# Editing a nanobody against a Carnobacterium ASCH domain-containing protein

The target is an ASCH domain-containing protein from Carnobacterium.

Target sequence: MINESAKELWENFNLQIPNLPSHYELLSFGDNESTANEAAALVLEGLKTARTTLLSEYEDNDRPVPQKGDYSIILDGNQQAIGVVQTLKVSIMPFDEVTDEIAYEEGEGDRTLTNWRKVYQPYFQHQCENKNQLFSTTMEIVCEQFELVYAA

Starting nanobody, numbered sequentially along the chain: QVQLVESGGGLVQPGGSLRLSCAASGFSYGFGIRPSMGWFRQAPGQGLEAVAAIGGHVDTTMYADSVKGRFTISRDNSKNTLYLQMNSLRAEDTAVYYCAAARALRRIIRGEPDYWGQGTLVTVSS

A model of the two together, with the target as the first chain:
């Protein structure tokens, strides 16, 4: 299924930047409309410049881990494309080794590592439970850092 | 060639008000991207202090504790102009005020903007 909002946004972006690659990913944040809208707003303002994902989410779905230079289109809670981000750096580390900097760039709550763990540990535990897996704080997290390069 | 030009500074009595303006032009962060902007100040003999910041796309504003409730940051996108409305001014607000801009709001918050204006002097004195 083609997301027409994303297609239109990419075409407009491509008109401004020659020689863009033909590939982009679609990104939605959170698990509901409100969370997705909040995260999208943080990306647009440059307060959210990172995302963290269990490595197993890529492996279990046969998706390549992001690489520096990759483009992604950010979707809001209504599946509308709001902007393009470009991946600047990708790091893989255990959950318990995620840093203050990554937590700050994830942009949620008070932006502290303590809050990040409070929010993300239950989130990752739930994902693991849905796959009949036990979460461990030594499980690897893909930490993707990015920047907004186009806005609708 | 990015330009940030401040105006509106001057001499004012304690309890008075001033409105600072910053005319902005020449940004090339990417199409559709509006800069995040902010105001910083430097009092005589003091370091640089962030005063207020505003995001480019969402109405996100942030203020230093020392100015909350007295100062209001705003922008007029049609004029590419940033404002700082300063009410209930105090002697400790005396400083050179600098307009600043960055690609992302978090850079303003961290005191690491991409561009600075030349500054405008505000003196609060009896």
């Amino acid at each position: 299924m083609i997301n027409e909002s994303a297609k239109e946004l990419w075409e407009n972006f491509n008109l401004q930047i020659p020689n863009l690659p033909s590939h982009y990913e679609l990104l939605s944040f959170g698990d509901n409309e409100s969370t997705a809208n909040e995260a999208a707003a943080l990306v647009l303002e440059g307060l959210k410049t990172a995302r963290t994902t269990l490595l197993s989410e890529y492996e279990d779905n046969d998706r390549p881990v992001p690489q520096k230079g990759d483009y992604s289109i950010i979707l809001d809670g209504n599946q509308q494309a709001i902007g393009v981000v470009q991946t600047l750096k990708v790091s893989i580390m255990p959950f318990d080794e995620v840093t203050d900097e990554i937590a700050y760039e994830e942009g949620e709550g008070d932006r502290t590592l303590t809050n990040w763990r409070k929010v993300y540990q239950p989130y990752f535990q739930h994902q693991c439970e849905n796959k009949n897996q036990l979460f461990s704080t030594t499980m690897e997290i893909v930490c993707e850092q990015f920047e907004l390069v186009y806005a609708a | 060639q990015v330009q940030l030009v401040e105006s509106g500074g001057g001499l004012v009595q304690p309890g008075g008000s001033l409105r600072l303006s910053c005319a902005a032009s020449g940004f090339s962060y990417g199409f559709g991207i509006r800069p995040s902007m902010g105001w910083f100040r430097q009092a005589p003999g003091q370091g640089l202090e962030a005063v207020a910041a505003i995001g480019g796309h969402v109405d996100t504003t942030m203020y230093a504790d020392s100015v909350k409730g007295r100062f209001t940051i705003s922008r007029d996108n049609s004029k590419n102009t940033l404002y700082l409305q300063m009410n209930s001014l105090r002697a400790e607000d005396t400083a050179v005020y600098y307009c600043a801009a960055a690609r992302a709001l978090r850079r303003i918050i961290r005191g690491e903007p991409d561009y600075w204006g030349q500054g405008t002097l505000v003196t609060v004195s009896s």

All structures and outcomes described here are computed predictions, not experimental measurements.

## F31G/M62E

Q: The binder's F31, in CDR1, rests against target Q16 and Y150, and its M62, in CDR2, against target L47. What is the predicted binding outcome of F31G/M62E?

A: An improvement, and this mutant replaces the start as the reference, the design on which further edits are made. G31 forms a backbone-to-backbone hydrogen bond with target A151, and E62 a salt bridge with target R111, while binder R103 stops packing against target E147. Either new polar contact may help, but the edits arrive together and cannot be credited separately.

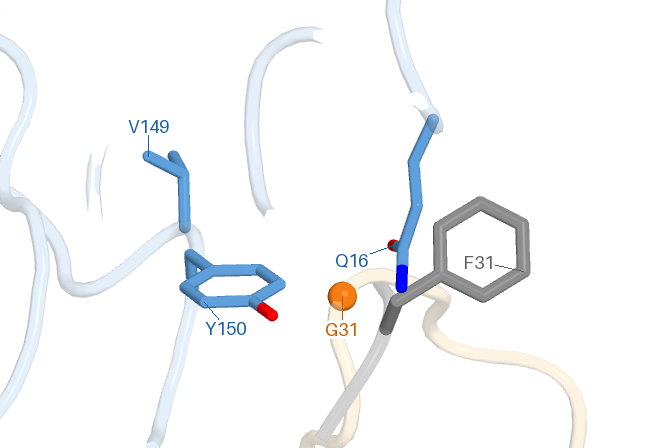
F31G, with the old side chain in gray, the new residue in orange and target Q16, V149 and Y150 in blue. Throughout, dashed lines are the polar contacts of just the one model drawn; the text counts only contacts that most of the models share.

## G31R

Q: Binder G31 meets target A151 backbone to backbone. For G31R, which way does predicted binding move, if at all?

A: Steeply downward. The mutant has no reliable pose. A long, charged side chain may crowd the loop where glycine lets it approach the target.

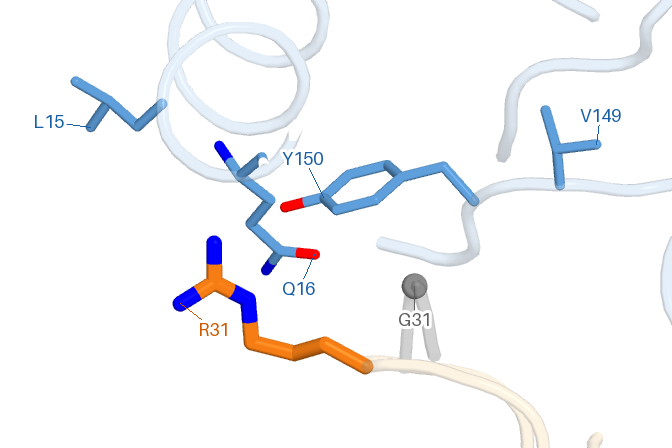
G31R laid onto the reference pose, with target L15, Q16, V149 and Y150.

## E62Y

Q: Binder E62 forms a salt bridge with target R111. Judge E62Y: does predicted binding drop?

A: Yes, it drops. The new contacts are uncertain, but a neutral tyrosine cannot supply the negative charge that probably suits this arginine.

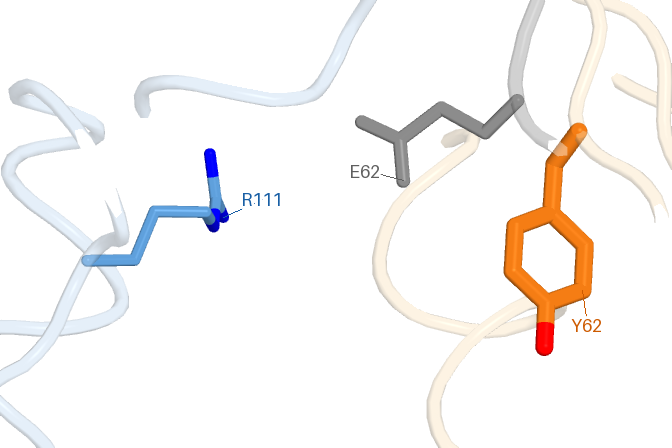
E62Y beside target R111.

## L105D

Q: In CDR3, binder L105 lies against target L47 and shares a backbone hydrogen bond with target E45. True or false: L105D is predicted to bind less well than the reference.

A: True, by a wide margin, and no convincing complex emerges. Aspartate likely gives up a hydrophobic contact while bringing negative charge near the acidic E45.

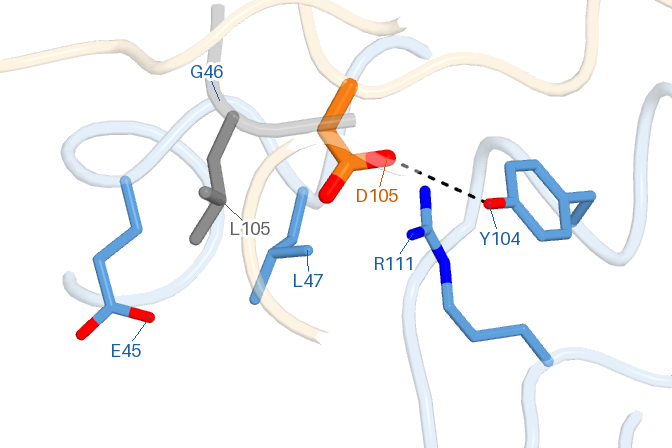
L105D among target E45, G46, L47, Y104 and R111.

## G32T

Q: Binder G32, in CDR1, only grazes target A151. Does G32T compromise predicted binding?

A: Yes, severely. The nanobody cannot be placed with confidence. Glycine may permit a backbone shape or close fit that the branched threonine cannot.

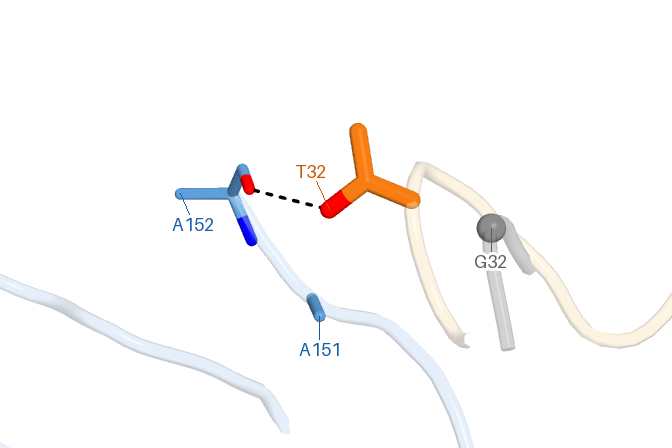
G32T near target A151 and A152.

## L105I

Q: L105I puts an isomer in place of the binder leucine that contacts target E45 and L47. What is the expected effect on binding?

A: A large reduction, with no dependable pose. Hydrophobicity alone seems insufficient: isoleucine branches closer to the backbone and may disturb the hydrogen bond to E45.

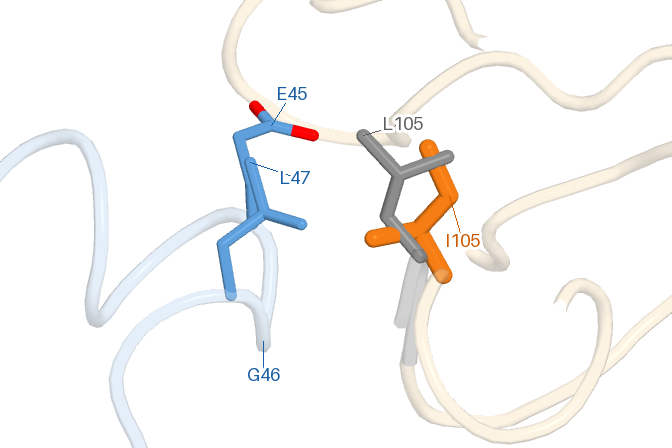
L105I with target E45, G46 and L47.

## G55H

Q: Binder G55, in CDR2, makes only faint contact with target E45. In which direction, if any, does G55H shift modelled binding?

A: Sharply downward. The bound arrangement is uncertain, but a histidine ring may not fit where this loop folds around E45.

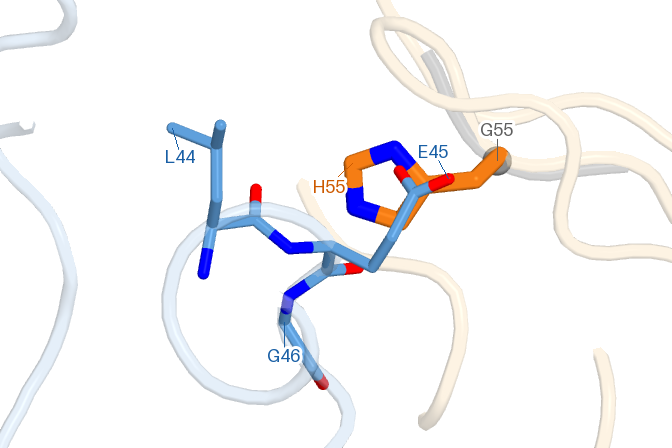
G55H laid onto the reference pose, with target L44, E45 and G46.

## R110D

Q: Binder R110, in CDR3, leans on target Y104. Judge the charge reversal R110D: does predicted binding fall?

A: No, it climbs substantially, and this mutant becomes the reference. D110 keeps the packing and adds a hydrogen bond to Y104, while binder R106 gains one to the backbone of target L47. A short, acidic side chain may both suit the tyrosine hydroxyl and ease repulsion within the arginine-rich CDR3.

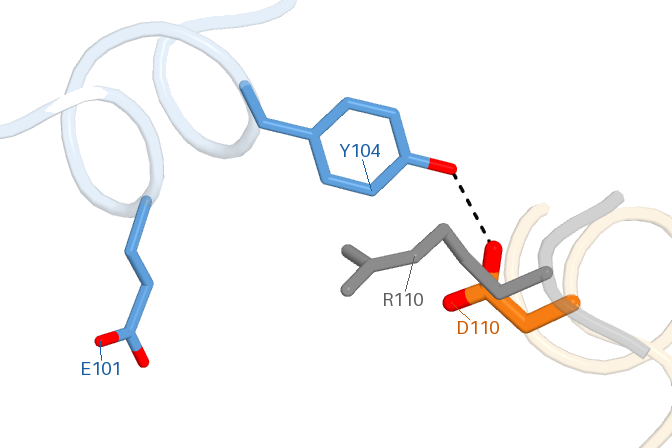
R110D near target E101 and Y104.

## H57Y/V58A

Q: In CDR2, binder H57 and V58 hydrogen-bond to target E45 through their backbones, and V58 nestles against target A41, L44 and E45. True or false: H57Y/V58A weakens predicted binding.

A: True, and greatly. Y57 keeps its backbone bond and packs against L44 and E45, but A58 hardly reaches E45, and binder T60 loses its hydrogen bonds to that glutamate. Shrinking the valine may unseat the loop from the target helix, though the tyrosine could also be responsible.

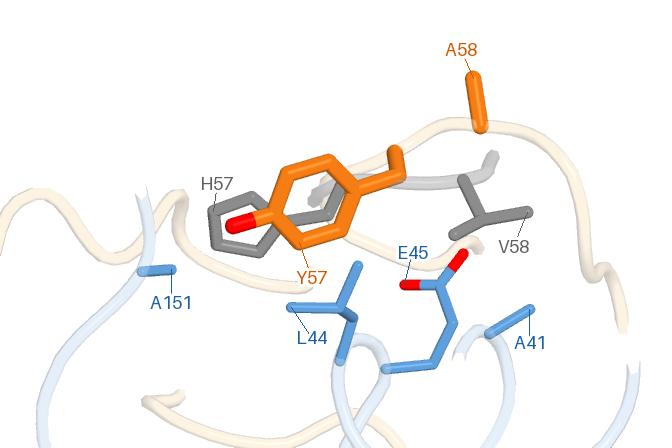
H57Y/V58A with target A41, L44, E45 and A151.

## L105M/R106L

Q: Binder L105 contacts target E45 and L47. Binder R106 hydrogen-bonds to the target's T49 and L47 backbone, and lies along target T49, Y104 and E105. Does L105M/R106L compromise computed binding?

A: Yes, heavily. M105 retains the backbone bond to E45 and the packing against L47. L106 touches L47 and Y104 and bonds backbone to backbone with target G46, while binder V58 loses contact with target A41. Losing the arginine's hydrogen bonds is a plausible cause, but neither edit is tested alone.

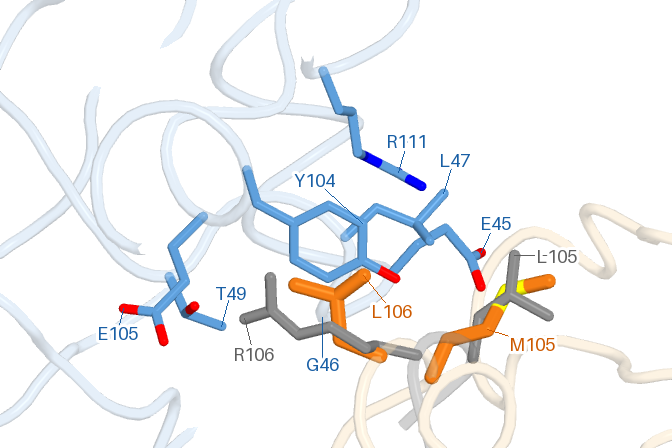
L105M/R106L among target E45, G46, L47, T49, Y104, E105 and R111.

## S36T

Q: Binder S36, in CDR1, just brushes target E45. What does S36T do to predicted binding?

A: It reduces it. T36 still makes little contact, but binder T60 loses its backbone and side-chain hydrogen bonds to E45. The added methyl group may nudge the glutamate or CDR2 out of alignment.

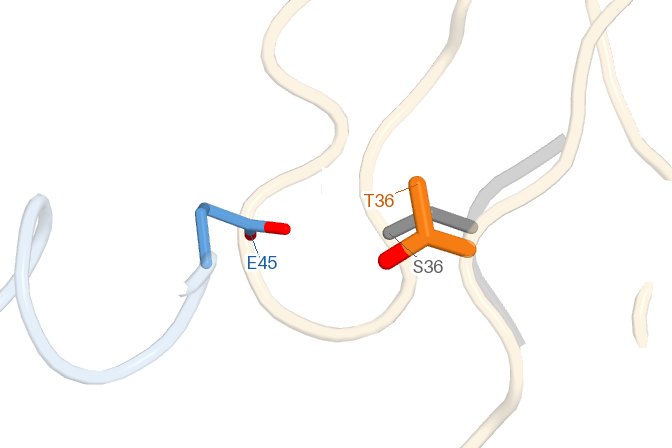
S36T beside target E45.

## S36N/H57L

Q: Binder S36 lightly touches target E45, and binder H57 bonds to it through the backbone. Does S36N/H57L send expected binding up, down or neither?

A: Far down, leaving no trustworthy pose. Either edit could upset the fit around E45, and their effects cannot be separated.

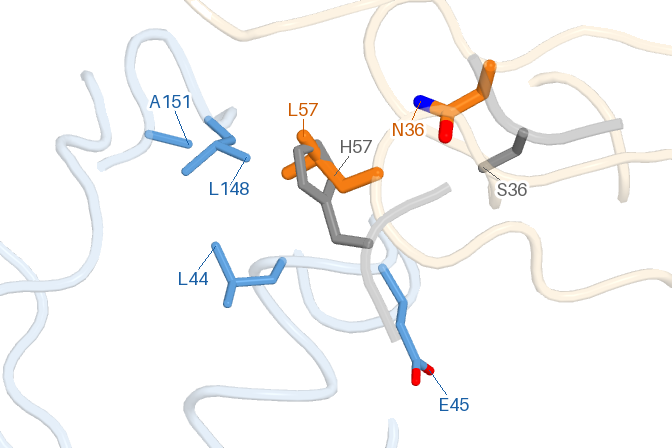
S36N/H57L with target L44, E45, L148 and A151.

## T60H/L105W

Q: Binder T60, in CDR2, hydrogen-bonds to target E45 through both backbone and hydroxyl, while binder L105 sits against target E45 and L47. True or false: T60H/L105W falls short of the reference in predicted binding.

A: True, it falls far short, and its contacts cannot be read reliably. Both edits bring larger rings near E45, so crowding by either is plausible.

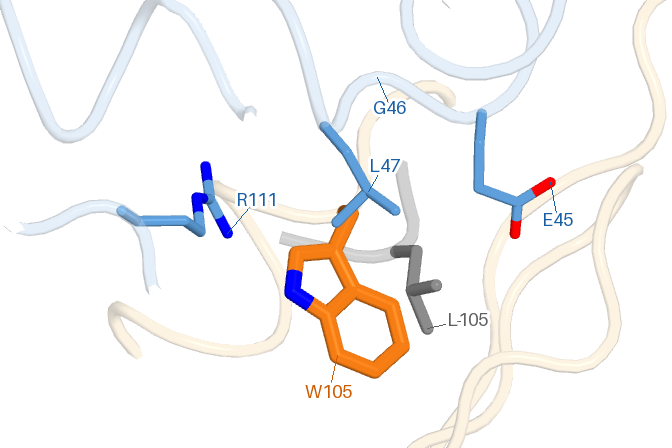
L105W with target E45, G46, L47 and R111.

## D110Y

Q: Binder D110 packs against target Y104 and hydrogen-bonds to it. Does D110Y compromise modelled binding?

A: Yes, badly, and no clear binding mode is found. With aspartate ahead of both arginine and tyrosine, this position appears to favor small size, negative charge or both.

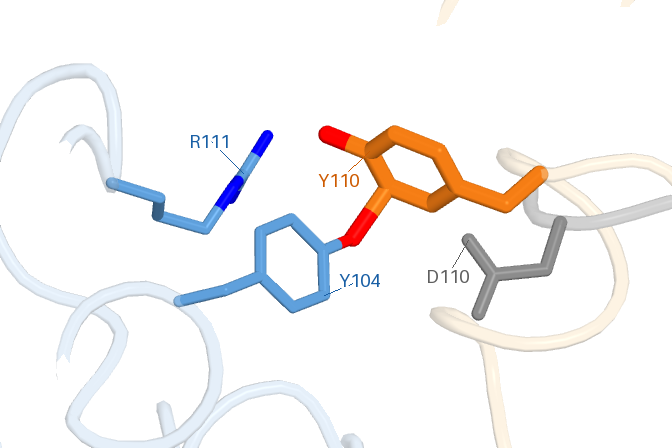
D110Y near target Y104 and R111.

## R103W/R106M

Q: In CDR3, binder R103 hydrogen-bonds to the backbone of target L148, and binder R106 to target T49 and the L47 backbone. Does R103W/R106M impair predicted binding?

A: Yes, considerably. No pose is secure enough to inspect. Neither replacement reproduces arginine's charge or hydrogen bonding, which probably matters at one position or both.

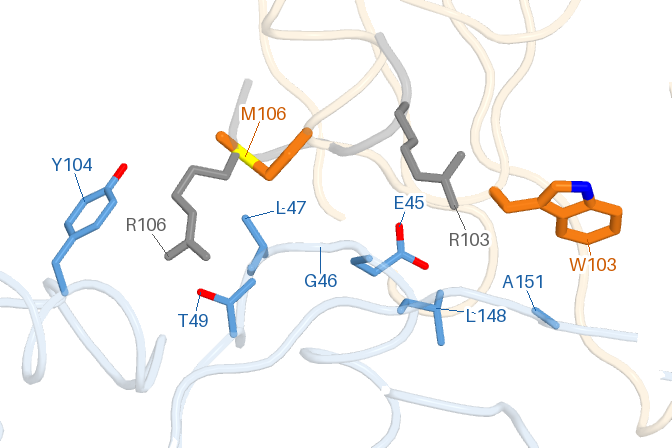
R103W/R106M among target E45, G46, L47, T49, Y104, L148 and A151.

## D59G

Q: Binder D59, in CDR2, offers a backbone hydrogen bond to target E45. What is the predicted binding outcome of D59G?

A: An improvement, making this mutant the reference. G59 keeps the same bond, so the contacts do not explain the gain. Removing a negative charge near E45 may relieve repulsion, or glycine may let the loop turn more easily.

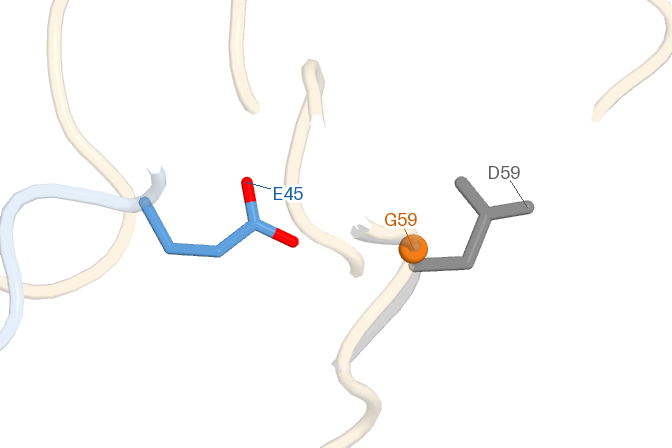
D59G beside target E45.

## The final design: F31G/D59G/M62E/R110D

The best design overall is predicted to bind far better than the start, and its interface is modelled with confidence.

Final sequence: QVQLVESGGGLVQPGGSLRLSCAASGFSYGGGIRPSMGWFRQAPGQGLEAVAAIGGHVGTTEYADSVKGRFTISRDNSKNTLYLQMNSLRAEDTAVYYCAAARALRRIIDGEPDYWGQGTLVTVSS

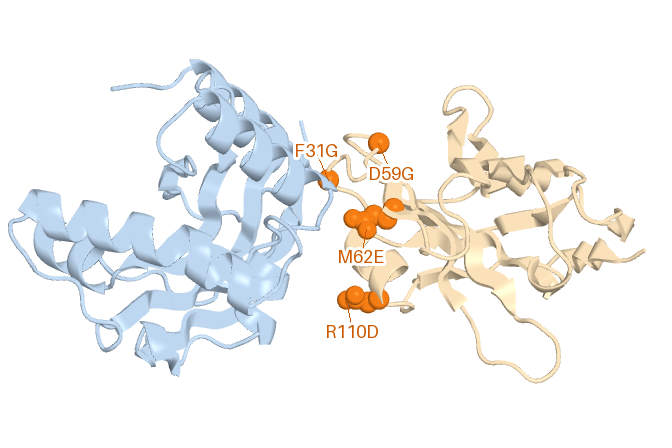
The whole final complex, with the target in pale blue, the binder in pale orange and the side chains that differ from the start as orange spheres.

## What this target wants from a binder

The predictions favor a binder built around target E45. The binder's CDR2 backbone, from G56 through T60, hydrogen-bonds to this glutamate, helped by the T60 hydroxyl. Hydrophobic contacts flank it: binder V58 against target A41 and L44, and binder L105 against target L47. Leucine's shape seems important at 105, where even isoleucine fares much worse.

Farther out, the favored design has acidic side chains at binder positions 62 and 110, facing target R111 and Y104 respectively. It keeps arginines at 103 and 106 for hydrogen bonds to the target's L148 backbone, L47 backbone and T49. In CDR1, G31 bonds to target Q16 and A151 through its backbone, while I33 packs against target L148 and Y150.

The predictions argue against adding bulk at binder G31, G32, S36 and G55, against tyrosine at 62 or 110, and against keeping aspartate at 59 in place of glycine. A residue with little direct contact is not necessarily free to change, since its small size may be what lets the loops fit.